Tuning a minibinder against a Nocardiopsis DsbA family protein

The target was a putative DsbA family dithiol-disulfide isomerase from Nocardiopsis. Its binding site combined helices and loops, with exposed tryptophans, accessible backbone groups and several charged side chains.

Target sequence: MSAITVWGDIRCPWCWMGRRRLAAALERVEREVTVVHRSFLLEPEGPQSRDRTVRAAALNSWGVSAEQWEATRLRVADAGRADGLAIDMDGVLSIDSRPAHRLVKLAVARGITPDRAWDRAFSGHLERHEDLADPATLRGIGTELGLDGSEVDSLLGSDRYADEVEDDHGAAVALGVGAVPAFLYEERLLSGARSIDELVDLLNGAEAVR

Starting 65-residue minibinder: MSVLDSEFASPELRELLEELFEVNPSVYYQIVANIQQARESPDYDDEEEEEFIEIVERYLEKVRR

In silico complex, binder last:
């Protein structure tokens, strides 16, 4: 049985689109390929800006003009819509995603499917504009997914799964991942939110883009 | 720094992205993801690439000061 590894960060809209496209590609291949979901950290030390939203950080710290931000926001929204996702970067909070990654790992360890757990986290951040750094918010997401609330509290009061998240990130860095989402299948590394056709080609053993 | 295809971006943009990675990997990965998606459009051209150059240059200028 073959496995495809996908790396992504909950903060990354293209990672959500890439996972949706991967799911569609897997349906078209019609064979069993195991998906290994690994965390990636766009900001390994947490947000470097004190701005509350990603928009504010982009305008105040990244040198992005309001016009450039709006163009990017619309491009992301249009691409998301094509994948059936309602992504609006204007409301997205600039947060440390590590607690949300740890929650997803707990959910999967408790038998919640990776697709459900990741999708809820992406939606919470990119669509619903929930504060995924807030413990009460994470507790609510966890219980919505079917976790015991006290177990989520225990997770958030500890460093459980912190090492696993860091190890996932480190594995991507060691492979030379230059862009997320990243897909690794049978020693071929493919970066970016590729088309469904490109992902089908990767899964069928066609030459992957380097 | 990771390997980016020579056709991903002009030498000018690639050099800026390498500096950006050293300064702030978070902004780097976001910009790279946006560039990759933009390049999938048949309308992607030198003017769109120049917009990305301006974004990275503006960010780097702020950080250097």
């Amino acid at each position: 049985m073959s496995a495809i590894t996908v790396w992504g960060d909950i903060r990354c809209p293209w990672c959500w689109m890439g996972r949706r496209r991967l799911a569609a590609a897997l349906e078209r291949v019609e064979r069993e390929v195991t998906v290994v979901h690994r965390s990636f950290l766009l900001e390994p030390e947490g947000p470097q800006s004190r701005d509350r939203t990603v928009r504010a950080a982009a305008l105040n710290s990244w040198g992005v003009s309001a016009e450039q931000w709006e163009a990017t926001r619309l491009r992301v929204a249009d691409a998301g819509r094509a994948d059936g996702l309602a992504i609006d970067m204007d409301g997205v909070l600039s947060i440390d995603s590590r607690p949300a990654h740890r929650l997803v790992k707990l959910a999967v360890a408790r038998g919640i499917t990776p697709d459900r757990a990741w999708d809820r986290a992406f939606s919470g951040h990119l669509e619903r504009h929930e504060d995924l750094a807030d413990p009460a918010t994470l507790r609510g997401i966890g219980t919505e997914l079917g976790l015991d609330g006290s177990e989520v509290d225990s997770l958030l009061g500890s460093d459980r799964y912190a090492d696993e998240v860091e190890d996932d990130h480190g594995a991507a860095v060691a492979l030379g991942v230059g862009a997320v989402p990243a897909f690794l299948y049978e020693e071929r590394l493919l970066s970016g939110a590729r088309s469904i056709d490109e992902l089908v080609d990767l899964l069928n053993g066609a030459e992957a883009v380097r | 720094m990771s390997v980016l295809d020579s056709e991903f971006a002009s030498p000018e943009l690639r050099e800026l992205l390498e500096e950006l990675f050293e300064v702030n990997p978070s902004v780097y990965y976001q910009i790279v993801a946006n560039i990759q998606q933009a390049r999938e459009s048949p309308d992607y051209d030198d003017e769109e690439e120049e917009e990305f150059i301006e974004i990275v240059e503006r960010y780097l200028e702020k950080v250097r000061r």

The binder's second helix lay across target W14, F40, L42, W62 and the loop around G178, while its third helix reached target Q68 and R75. All structures and binding effects here were computed, and none was checked by experiment. Each step made substitutions in the current lead, meaning the best binder up to that point.

Step 1 was N24K + Y29L. Binder N24, in a loop, grazed target Q48, while Y29 in helix 2 rested on target F40, L42, G178 and A179 and hydrogen-bonded to the V177 backbone. The predicted effect was weaker binding, and the pair was dropped. The variant could not be placed reliably on the target. Losing the aromatic ring may have mattered, but the lysine could also have contributed.

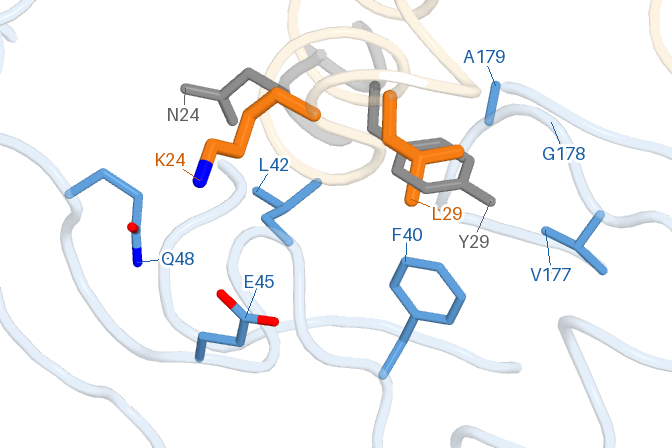
N24K + Y29L near target F40, L42, Q48 and V177, with old side chains gray, new ones orange and target residues blue. Only one of the repeated predictions is pictured each time, with dashes for its possible hydrogen bonds; the discussion ignores those that don't recur across predictions.

Step 2 tried E51S in helix 3, where the glutamate only brushed target Q68. Predicted affinity stayed about level with the current lead, which was retained. Serine made similarly faint contact, suggesting little was at stake there.

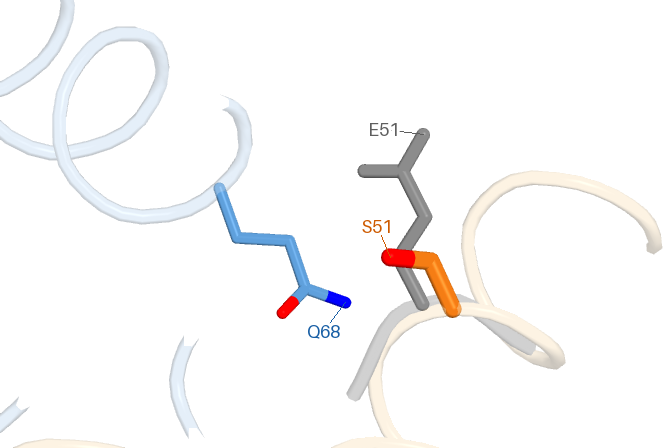
E51S beside target Q68.

Step 3 combined Q36D + E48P. In helix 2, Q36 hydrogen-bonded to the target's S191 backbone and lay against G192; in helix 3, E48 formed a salt bridge with target R75. Against the current lead, the pair lost on predicted binding and was discarded. No dependable bound arrangement emerged. Aspartate lacks glutamine's hydrogen-bond donor, and proline removes a charge and can distort a helix, so either could have been responsible.

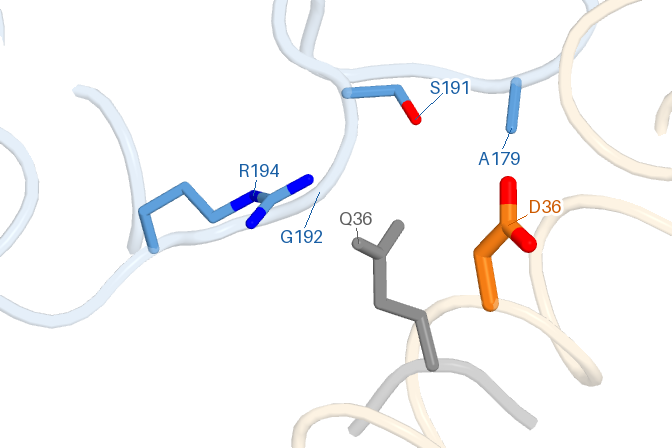
Q36D among target A179, S191, G192 and R194.

Step 4 put N34L + E40L into helix 2. N34 had skimmed target W14 and T72, and E40 had skimmed target R21, A193 and R194. The pair was expected to strengthen the complex and became the current lead. L34 settled against target W62 and T72, L40 met target W14, and binder Q36 gained a hydrogen bond to the target's V180 backbone. Covering tryptophans with nonpolar side chains plausibly helped, although neither leucine was tested alone.

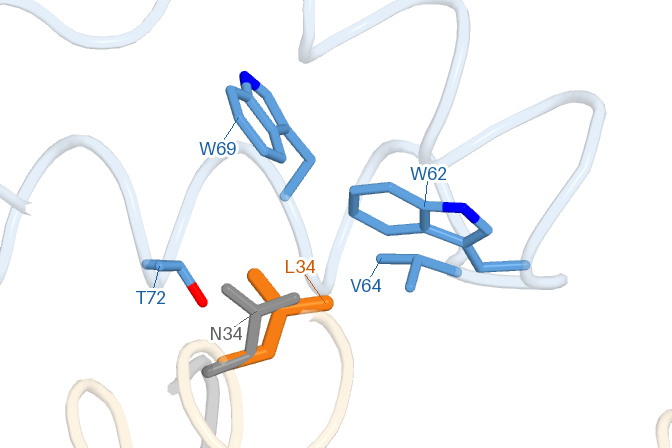
N34L near target W62, V64, W69 and T72, with the old binder overlaid on the new pose.

Step 5 returned to E51S, with the glutamate now hydrogen-bonded to target Q68. Modelled binding was neither clearly stronger nor weaker, so E51 stayed. Serine also bonded to Q68, suggesting that this contact needed no charge.

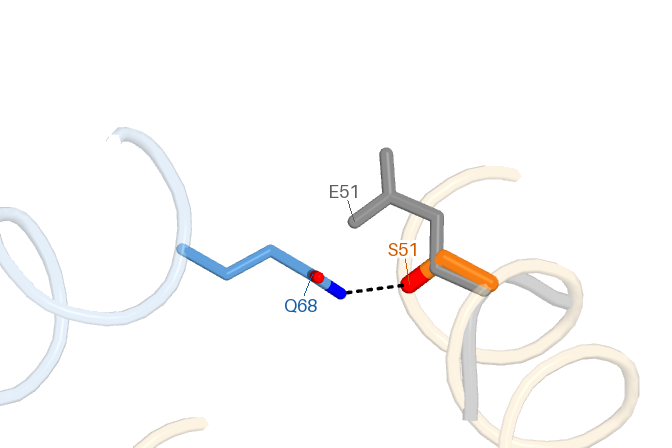
E51S with target Q68.

Step 6 was V3S + Y29R. V3, in the binder's N-terminal loop, lightly touched target G176, and Y29 sat on target F40 and L42. Computed affinity declined from the current lead, and neither substitution was kept. With no reliable placement, new contacts could not be read. Arginine probably suited this nonpolar patch poorly, though its effect could not be separated from the serine's.

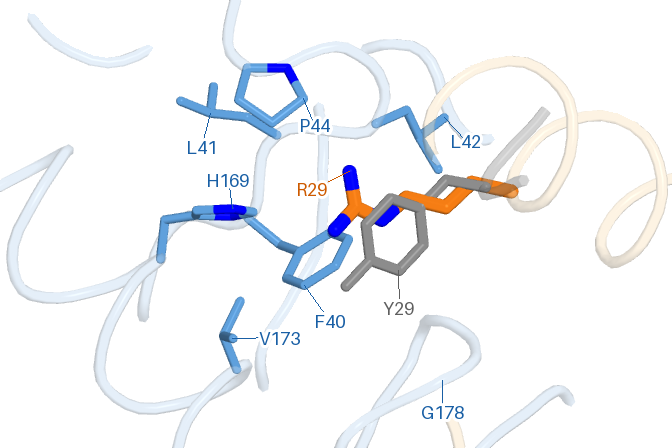
Y29R near target F40, L42, H169 and G178.

Step 7 introduced S2P where the loop serine grazed target G176 and G178. It beat the current lead on predicted binding and was carried forward. Proline made only glancing contact with target G176, V177 and G178, while binder S26 gained a hydrogen bond to the target's L42 backbone. The local contacts explained little; proline may have helped by stiffening the terminus.

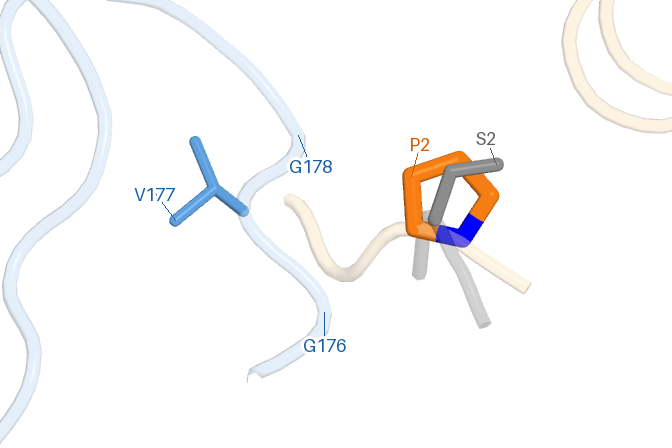
S2P alongside target G176, V177 and G178.

Step 8 tried Q37D in helix 2, where glutamine lay against target W14, T72 and V76. The complex was expected to be about as stable, so Q37 remained. Aspartate kept W14 and T72 but not V76. Binder Q36 gained contact with target A193, perhaps offsetting losses at binder S26, V27 and Y29.

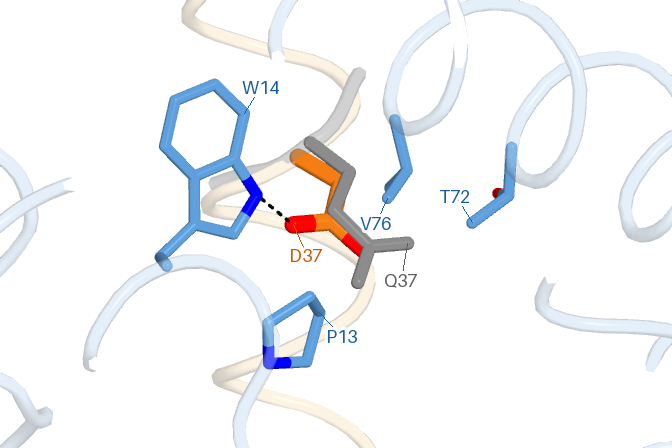
Q37D near target P13, W14, T72 and V76.

Step 9 was V3Q, at a valine whose backbone now hydrogen-bonded to that of target G176. The predicted effect on binding was negligible, and valine stayed. Glutamine preserved the bond, consistent with an interaction made through the main chain.

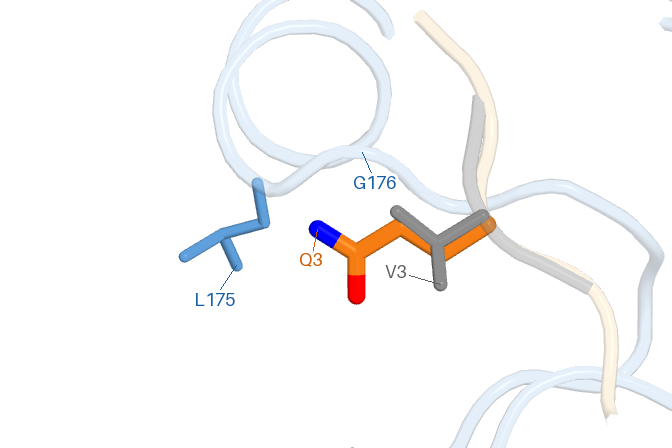
V3Q beside target L175 and G176.

Step 10 paired S26Y + E48R. S26 in helix 2 hydrogen-bonded to target E43 and the L42 backbone, and E48 still paired with target R75. Predicted affinity fell below the current lead, so both were rejected. The binder shifted, with Y26 pressing on target R11, L42, E43, V54 and W62 without serine's hydrogen bonds, and R48 sitting near target R75. Added bulk, repulsion between the arginines, or both could explain the decline.

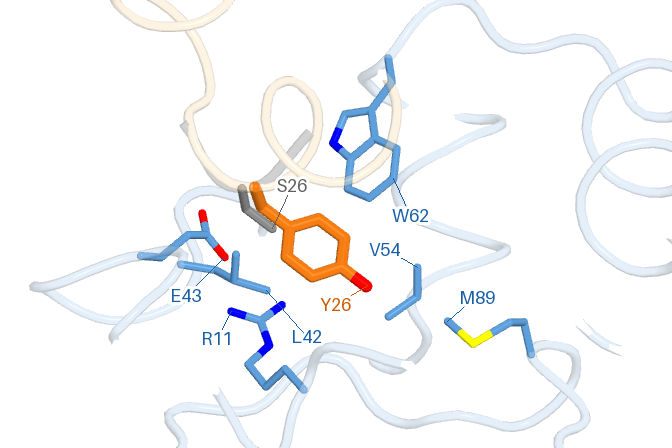
S26Y near target R11, L42, E43, V54 and W62, with the old binder overlaid on the new pose.

Step 11 was V27D + S41Y. V27 in helix 2 contacted target W62, and S41 in the following loop contacted target R75. The pair roughly tied with the current lead on modelled binding and was not adopted. D27 hydrogen-bonded to target Q48 and W62 but approached the negative E43. Y41 met target W14 and bonded to R21, while binder L40 lost its W14 contact. Gains and costs may have cancelled.

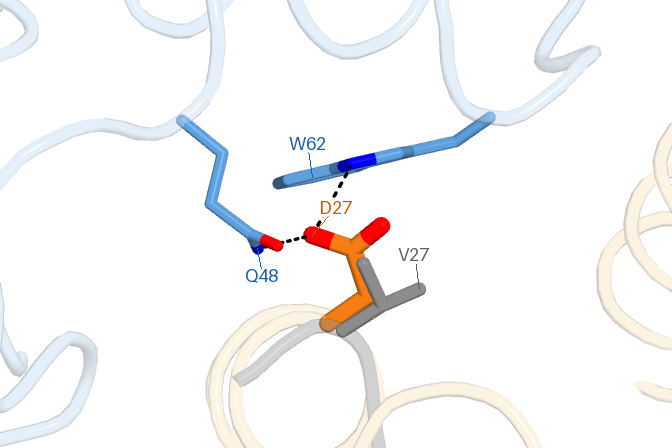
V27D near target Q48 and W62.

Step 12 introduced P2E + V3E, where P2 skimmed the target's G176 to G178 stretch and V3 held the backbone bond to G176. The pair was expected to weaken the complex greatly and was discarded. Both glutamates merely brushed G176, and the backbone bond vanished, as did the bond from binder S26 to target L42. Losing proline's rigidity while adding adjacent negative charges may have unsettled the terminus.

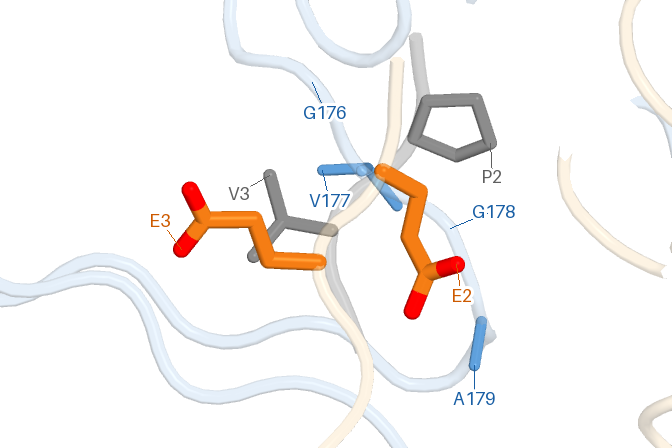
P2E + V3E alongside target G176 through A179.

Step 13 combined A33L + Q37D in helix 2. A33 scarcely reached target W14, while Q37 lay on target W14, T72 and V76. The predicted effect was stronger binding, making this the current lead. L33 reached target L42, and D37 formed a salt bridge with target R75, although binder S26 and Y29 lost hydrogen bonds to the target backbone. Since Q37D alone had been neutral on the same design, the gain pointed to leucine, either by filling space or by cooperating with the aspartate.

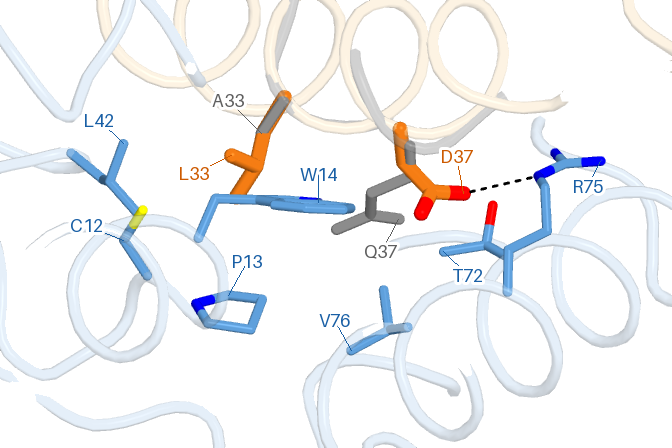
A33L + Q37D among target W14, L42, T72, R75 and V76.

Step 14 tried E15R in helix 1, at a residue with no persistent target contact. Computed affinity showed no real departure from the current lead, and E15 stayed. Arginine found no lasting partner either, which probably explains why the charge reversal was tolerated.

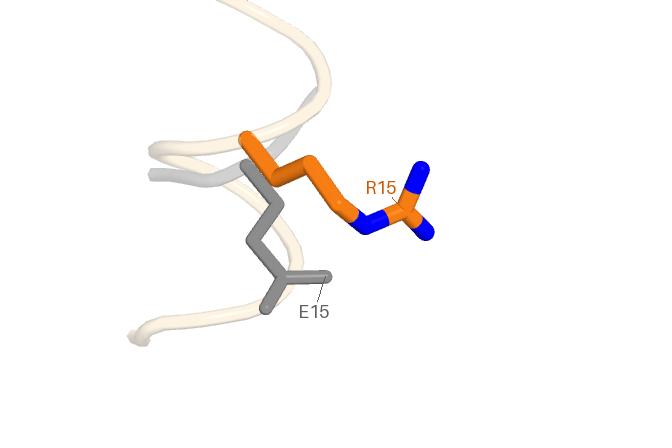
E15R, with no target residue near enough to be drawn.

Step 15 was D37T, replacing the aspartate that touched target W14 and T72 and paired with R75. It won against the current lead on predicted binding and was kept. Threonine gave up the salt bridge but still touched those residues and hydrogen-bonded to W14. Binder L33 gained contact with target P13 and W14, and binder S41 bonded to target R75. A compact, branched side chain with a hydroxyl apparently fitted better than a carboxylate.

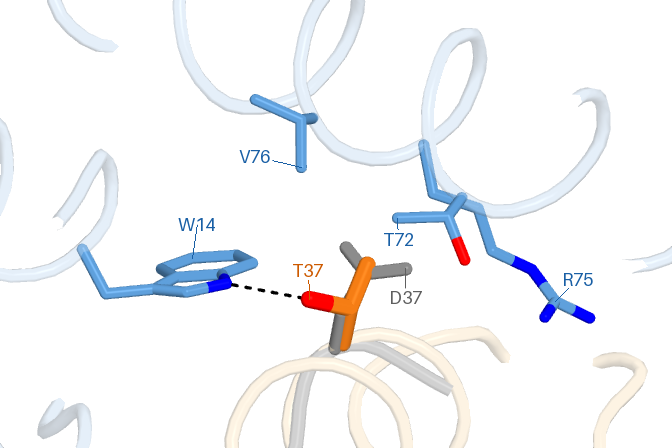
D37T near target W14, T72, R75 and V76.

Step 16 made K62L in helix 3, where lysine hydrogen-bonded to the target's S61 backbone. It was expected to leave the complex about as strong, and lysine was retained. Leucine made no consistent contact, while binder E51 regained a bond to target Q68 lost in the previous step. The lysine's bond was perhaps minor, or compensated for.

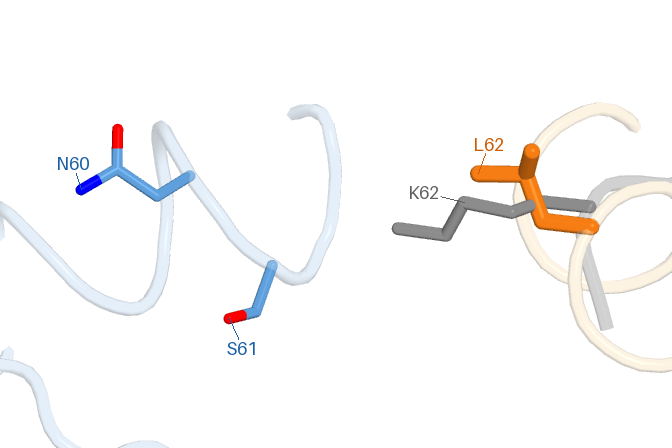
K62L beside target N60 and S61.

Step 17 was Y29M + Q30F in helix 2. Y29 rested on target F40, L42 and H169, and Q30 on target E43 and W62. Predicted binding became neither clearly stronger nor weaker, so the current lead stood. M29 covered target F40, L42 and G178 through V180, and F30 added target L42, but binder I31 and L34 lost touch with target W62. Packing seemed to be redistributed without net benefit.

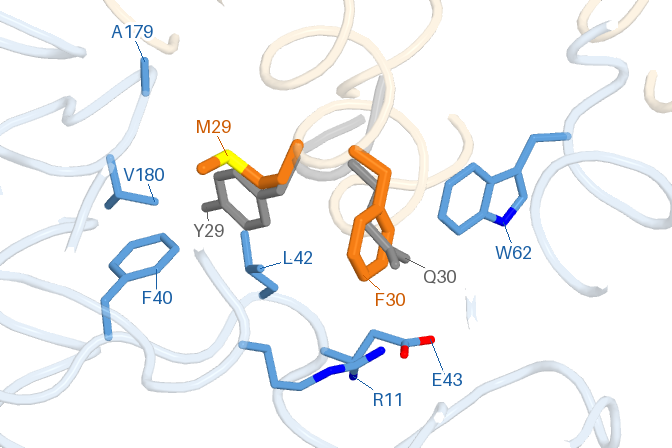
Y29M + Q30F among target F40, L42, E43, W62, A179 and V180.

The best design overall came from step 15. It carried S2P + A33L + N34L + Q37T + E40L relative to the start and was predicted to bind far better, with a confidently modelled interface.

Final sequence: MPVLDSEFASPELRELLEELFEVNPSVYYQIVLLIQTARLSPDYDDEEEEEFIEIVERYLEKVRR

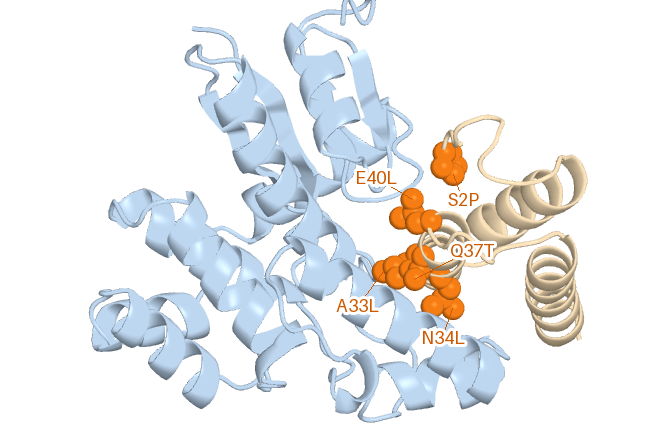
The whole final complex, with the target pale blue, the binder pale orange and side chains that differ from the start as orange spheres.

For this target, the predictions favored a largely nonpolar face on binder helix 2: L33 against target C12, P13 and W14, L34 against W62, V64 and T72, and L40 against W14. Binder position 37 did best with threonine. Tyrosine at binder position 29 covered target F40 and L42; methionine was tolerated alongside Q30F, whereas pairs containing leucine or arginine there fared worse. Around that core, the favored binder had proline at position 2, a backbone bond from position 3 to target G176, a small serine at 26, Q36 bonding to the target backbone, and acidic D43 and E48 beside target R75.

The predictions argued most strongly against glutamates at both binder positions 2 and 3. They also cautioned against tyrosine at 26, aspartate at 36, and proline or arginine at 48, although each of those was seen only together with another substitution.